Researcher: The target is a group-specific protein from Paenibacillus, possibly just one domain of it.

Target sequence: MSEFSESYHYRTSDPLIVKEILKNAQQEGYVLPPENGWVTFVVKDSQFEPLPAIVNHNPGMLLHYVYAEDHGYSVRLFDKSEEISQYFCDWDDEIRIRDDRFDLQPFFKNGLLVEDSELEGLFSPASMDELFHHEPYYRIAQLLGLPYYEWFSYHSVAYNEDGYTGLLRVVRE

Starting minibinder: KKIVTVKIERGKKPLRVPKGLPYLAALFWYKNDDGVRVLVEAVAPTKVLENAPEGTEIEVEID

Co-folded model of the target and the binder:
Amino acid sequence: MSEFSESYHYRTSDPLIVKEILKNAQQEGYVLPPENGWVTFVVKDSQFEPLPAIVNHNPGMLLHYVYAEDHGYSVRLFDKSEEISQYFCDWDDEIRIRDDRFDLQPFFKNGLLVEDSELEGLFSPASMDELFHHEPYYRIAQLLGLPYYEWFSYHSVAYNEDGYTGLLRVVRE
Amino acid sequence: KKIVTVKIERGKKPLRVPKGLPYLAALFWYKNDDGVRVLVEAVAPTKVLENAPEGTEIEVEID
Repeated sequence: MSEFSESYHYRTSDPLIVKEILKNAQQEGYVLPPENGWVTFVVKDSQFEPLPAIVNHNPGMLLHYVYAEDHGYSVRLFDKSEEISQYFCDWDDEIRIRDDRFDLQPFFKNGLLVEDSELEGLFSPASMDELFHHEPYYRIAQLLGLPYYEWFSYHSVAYNEDGYTGLLRVVRE
Repeated sequence: KKIVTVKIERGKKPLRVPKGLPYLAALFWYKNDDGVRVLVEAVAPTKVLENAPEGTEIEVEID
């Protein structure tokens, strides 16, 4: 069994904007209180990939984060409906990095990351031992200031509602 | 939904569980009805996932 996290993070201090995104996209989920300039949310029927309905109703800066301990991680950044950066690293058999559309400049430009020499080595693990020693999947979440990135998915929130203060539940109409 | 049996297998990485969550949503390898090994997300009590011996079988609900 392995740790799993899948979450969306919208760049705002206003959780009601995220509630409207979910309503307009006709999705069900939970919206968490604002923290570190992010409003985190989770969506019922998550599938490792950002849902087109959510991306198509995105009015601003949206990040999709996935970590699956036995498989890999991904970070995907959207400016409205446009995906402006994407990074994948998976290790089902061997480490495979898909970074041909990965660009850190949008992260710097939008104040999501500060330029730092640490970032240059973070996305190029050469072995599984290096990967699990450096934990780039956690480190990038920490550097982004994501408030939730460990054991954090729709099902984790849904089964632990009392563990989260200020949840907004969005139901499908 | 259906109930399947999965094994608690922790691999090489130490289990690190956030304090205060009575349940965890985790990924398990499971061989489906067609004999294909697939990943499924399932919820189990945190204390079960933390404390059960390696290879313990548990029943979990999947979609």

Modeller: All structures and effects here come from computation, not from experiment.

Researcher: What do P22D, in a binder loop, and A25L, on strand 2, do together?

Modeller: They are predicted to diminish binding sharply. P22 only grazes target N160, while A25 rests against target H155 and S156. The variant has no reliable bound pose. Leucine may crowd that helix, but the aspartate could also be responsible.

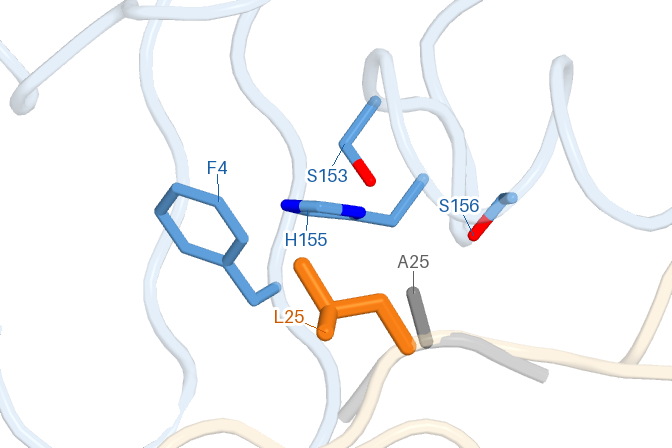
Binder A25L with target F4, S153, H155 and S156, showing the old side chain in gray, the new in orange and target residues in blue. Only one of the repeated predictions is pictured each time, with dashes for its possible hydrogen bonds; the description keeps to bonds found in a majority of the models.

Researcher: What about loop substitution L15Y with L39N on strand 3?

Modeller: That pair is expected to hurt. Tyrosine keeps leucine's contacts with target M1 and W151 and adds hydrogen bonds to E69 and the M1 backbone. However, N39 scarcely reaches target H71, and binder W29 loses it too. Lost nonpolar cover may outweigh the new bonds.

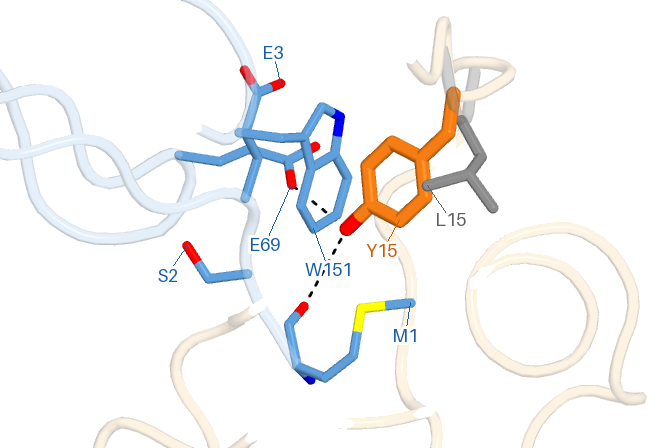
Binder L15Y with target M1, E69 and W151.

Researcher: And A25N with L39F?

Modeller: These are predicted to diminish binding. F39 still meets target H71, and N25 trades target S156 for F4 and hydrogen-bonds to S153. But binder E41 loses its own S153 bond, while L27 and W29 lose target A68 and H71 respectively. The larger side chains may displace their neighbours.

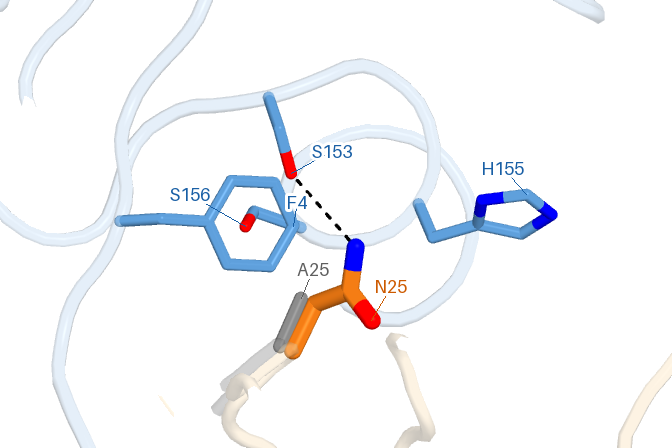
Binder A25N with target F4, S153, H155 and S156.

Researcher: Suppose A25L is paired with L49H, in the binder's helix.

Modeller: Expect that to hurt badly. L49 normally lies against target M1, and no convincing complex emerges without it and A25. Both A25L variants lose the pose, which casts suspicion on that leucine without isolating it.

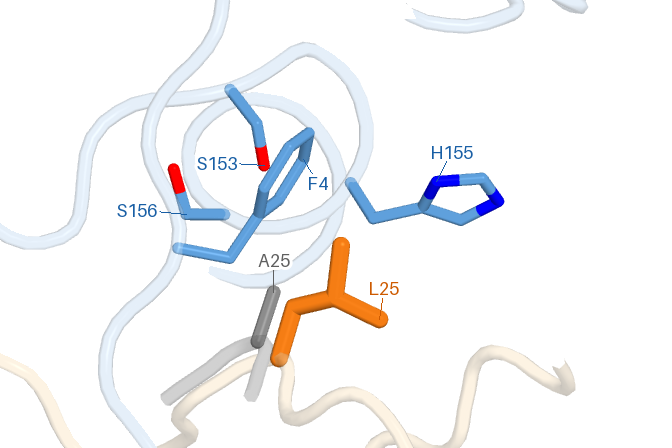
Binder A25L beside target F4, H155 and S156.

Researcher: How do K13I, in a loop, and L24E, on strand 2, fare?

Modeller: They are predicted to diminish binding greatly, leaving the pose uncertain. K13 hydrogen-bonds to target Y67, Y137 and Y138, which an isoleucine side chain cannot do. L24E also puts a charge where leucine touches target W151.

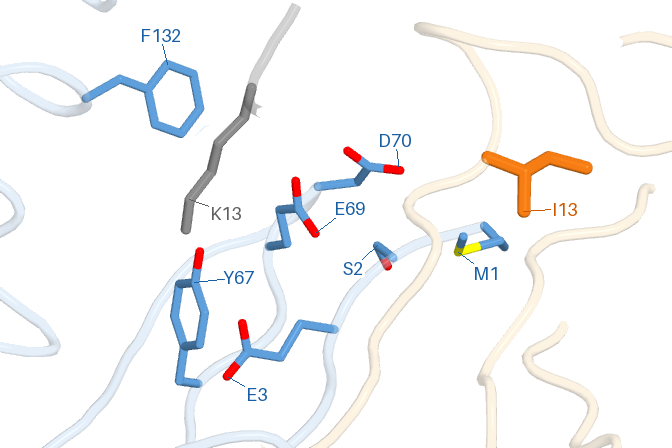
Binder K13I laid onto the earlier design's pose, with target Y67, E69 and F132.

Researcher: What happens with loop substitution P18K plus A25E?

Modeller: The combination is expected to hurt. K18 keeps target W151 but loses E150. E25 hydrogen-bonds to target S153, H155 and S156, yet binder L27 leaves target F48, and binder W29 and L39 both leave H71. The added bonds apparently don't repay the lost packing.

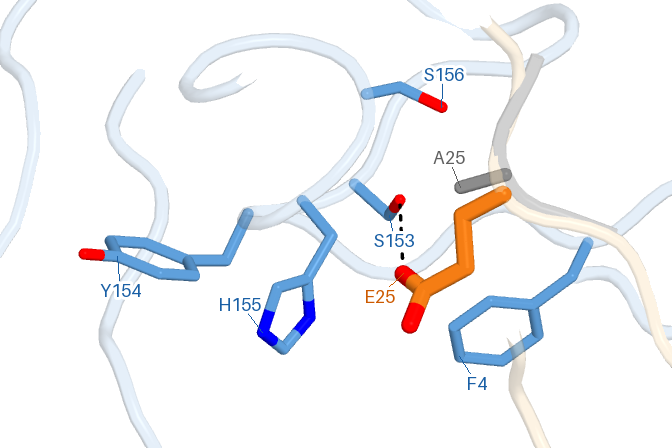
Binder A25E with target F4, S153, H155 and S156.

Researcher: And V17M, in that loop, with A25H?

Modeller: Binding is predicted to diminish substantially. Either residue at 17 only brushes target W151. H25 adds target F4 and an S153 hydrogen bond, but binder L27, W29 and E41 lose target F48, H71 and F4 respectively. Again, bulk at 25 seems to disturb nearby packing.

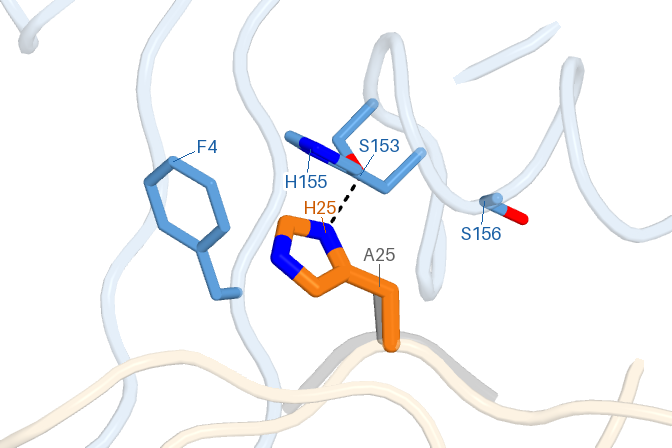
Binder A25H with target F4, S153, H155 and S156.

Researcher: What about W29L and V43M, on strands 2 and 3?

Modeller: They are expected to hurt considerably. Leucine gives up tryptophan's contact with target H71. Methionine keeps target H155 and Y159 and adds S156, and other contacts appear elsewhere. With so much gained, the contacts don't readily explain the drop.

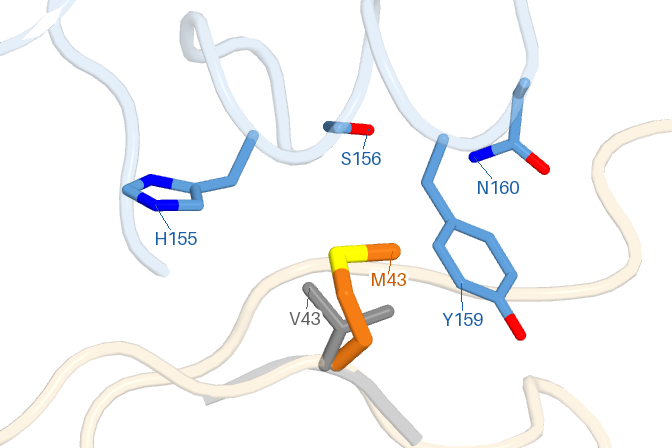
Binder V43M with target H155, S156 and Y159.

Researcher: What do the loop substitutions E9I and R10K do?

Modeller: Predicted binding is essentially unchanged, so the start remains the running best. Position 9 bonds to target M1 backbone to backbone, which isoleucine preserves, and position 10 hardly touches it either way. Binder W29 loses target H71 here too, suggesting that contact is dispensable.

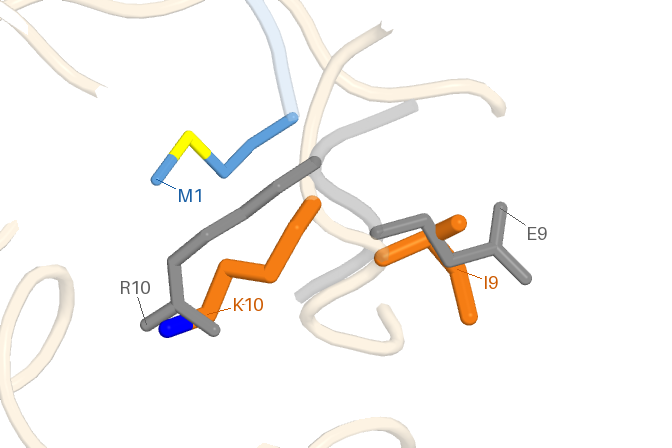
Binder E9I and R10K with target M1.

Researcher: And P18Y with V43L?

Modeller: Those are expected to hurt severely, and no dependable pose results. P18 sits against target E150 and W151, and V43 against H155 and Y159. Both replacements are bulkier and may not fit, and losing proline could loosen the loop.

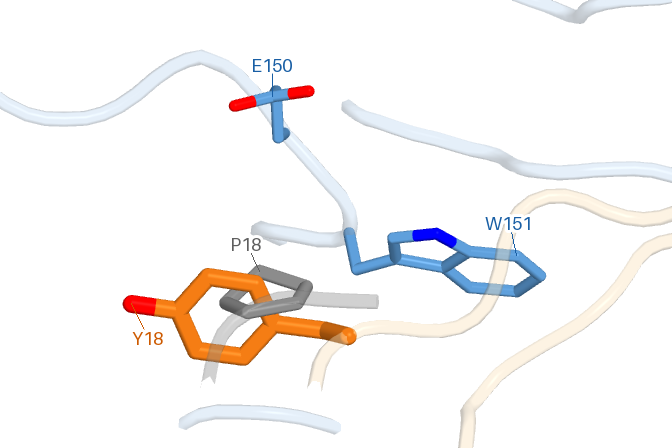
Binder P18Y with target E150 and W151.

Researcher: How about L24N with E41K, on strand 3?

Modeller: This variant is predicted to boost binding and becomes the running best. E41 hydrogen-bonds to target S153 and H155. Lysine gives up those bonds but keeps the F4 and H155 packing, adds F48, forms a salt bridge with E6 and bonds to the S46 backbone. A long chain with a positive tip plausibly suits aromatics bordered by an acid. N24 largely releases target W151, which binder V17 now contacts. The two effects aren't separated.

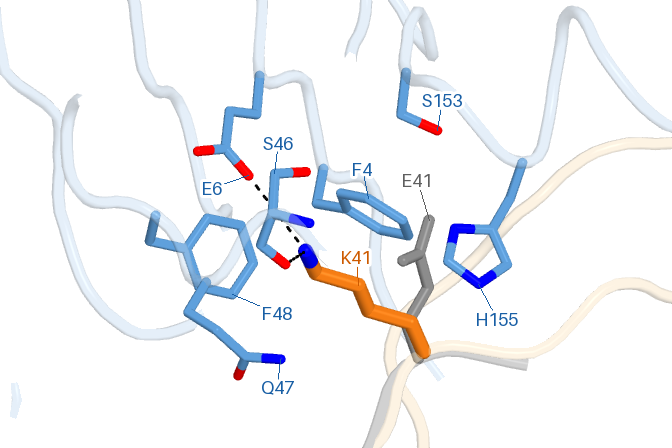
Binder E41K with target F4, E6, S46, F48 and H155.

Researcher: On that design, what do R10K and neighbouring G11W do?

Modeller: They are expected to hurt. K10 still just skims target M1, while tryptophan turns glycine's faint contacts into packing on target E69, D70, W91 and F132. The contacts don't explain the loss, though the loop may need glycine's flexibility.

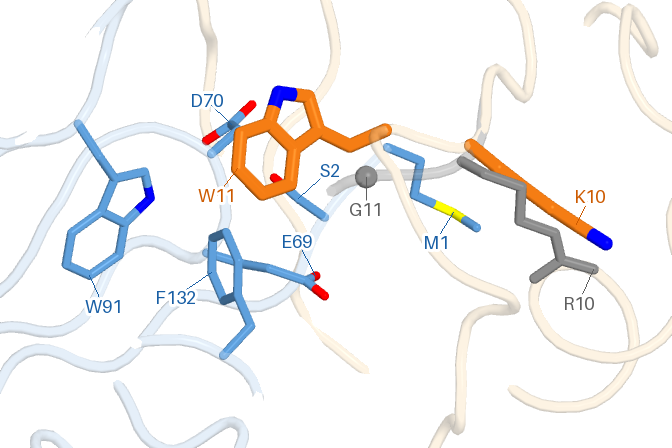
Binder G11W and R10K with target M1, E69, D70, W91 and F132.

Researcher: What about E9K with P53E, in another loop?

Modeller: They are predicted to boost binding greatly, giving a new running best. K9 keeps the backbone bond to target M1, and position 53 has no lasting target contact before or after. The gains lie elsewhere: binder K12 adds a backbone bond to target E69 and packs against D70, and binder E61 packs against target Y159. A more positive loop may suit that acidic patch, but neither substitution is isolated.

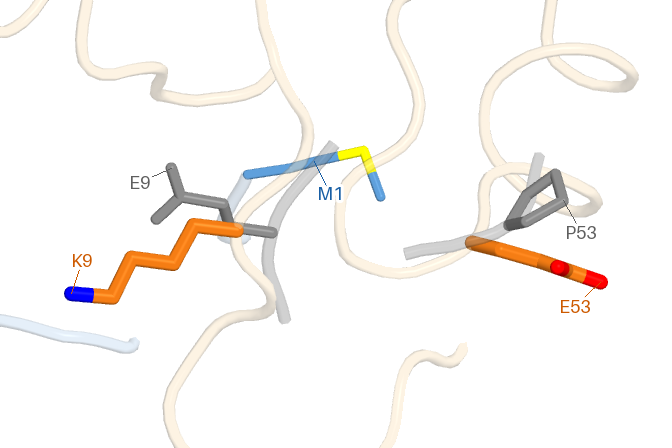
Binder E9K and P53E with target M1.

Researcher: From there, what do K12A and K41P do?

Modeller: Both together are expected to hurt a great deal. A12 keeps its backbone bonds but loses lysine's side-chain bonds to the backbone of target D70 and W91. P41 retains target F4 and H155 but loses F48, E6 and S46, and proline may also distort the strand.

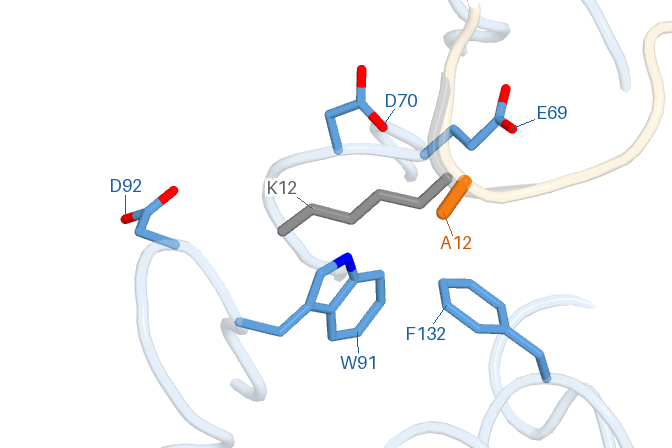
Binder K12A with target E69, D70, W91 and F132.

Researcher: And L39S with K41T?

Modeller: These are predicted to diminish binding markedly. Serine swaps packing on target H71 for a hydrogen bond. Threonine touches target F4 and F48 but loses H155, the E6 salt bridge and the S46 bond. As with proline, lysine's reach and charge are probably missed.

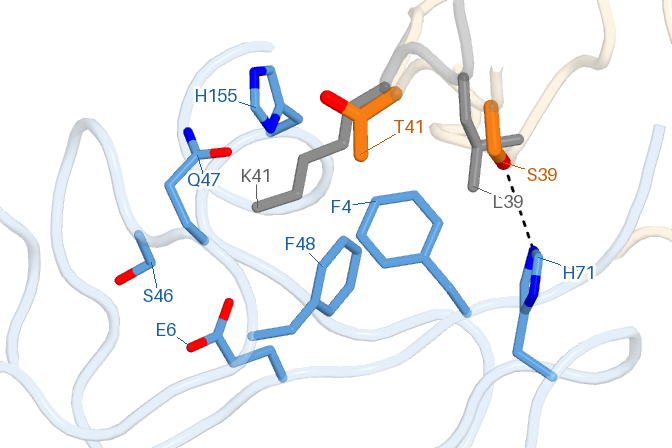
Binder K41T and L39S with target F4, E6, S46, F48, H71 and H155.

Researcher: What about loop substitution L21A with L27Q on strand 2?

Modeller: The pair is expected to hurt heavily. Alanine loses target Y164 and barely reaches N160. Q27 keeps the backbone bond to target S2 and the F4 and F48 contacts, but sets a polar amide against those rings. Binder K12 also loses its hydrogen bonds to target D70 and W91.

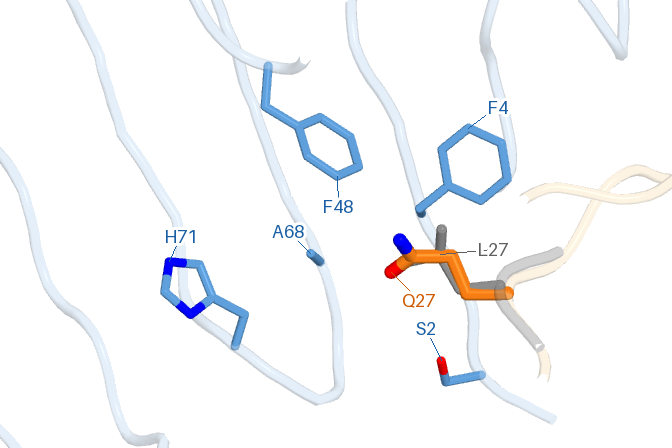
Binder L27Q with target S2, F4 and F48.

Researcher: Which design is best overall?

Modeller: The one carrying E9K, L24N, E41K and P53E, with a confidently modelled interface and predicted binding far above the start.

Its sequence: KKIVTVKIKRGKKPLRVPKGLPYNAALFWYKNDDGVRVLVKAVAPTKVLENAEEGTEIEVEID

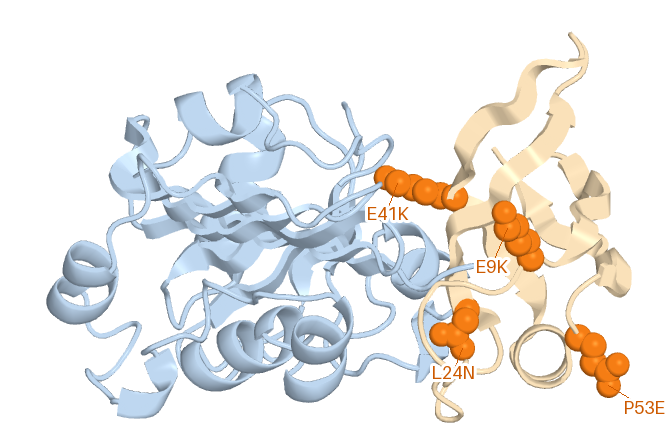
The final complex, with the target pale blue, the binder pale orange and side chains that differ from the start as orange spheres.

Researcher: What does this target want from a binder?

Modeller: Substitutions come in pairs, so single-position preferences are inferences. The predictions favor backbone pairing of binder 9, 11 and 27 with target M1 and S2, plus well-placed lysines: K41 reaching target E6 past F4 and F48, K12 beside target D70, and K13 among target Y67, Y137 and Y138. They also favor lysine at 9 together with glutamate at 53.

Around these, they favor nonpolar binder side chains: L15 and P18 on target W151, L21 on Y164, L27 on F4 and F48, L39 on H71, V43 on H155 and Y159, and L49 on M1. They argue against enlarging binder G11, A25 or V43, shortening the interface lysines, or trading nonpolar packing for extra hydrogen bonds.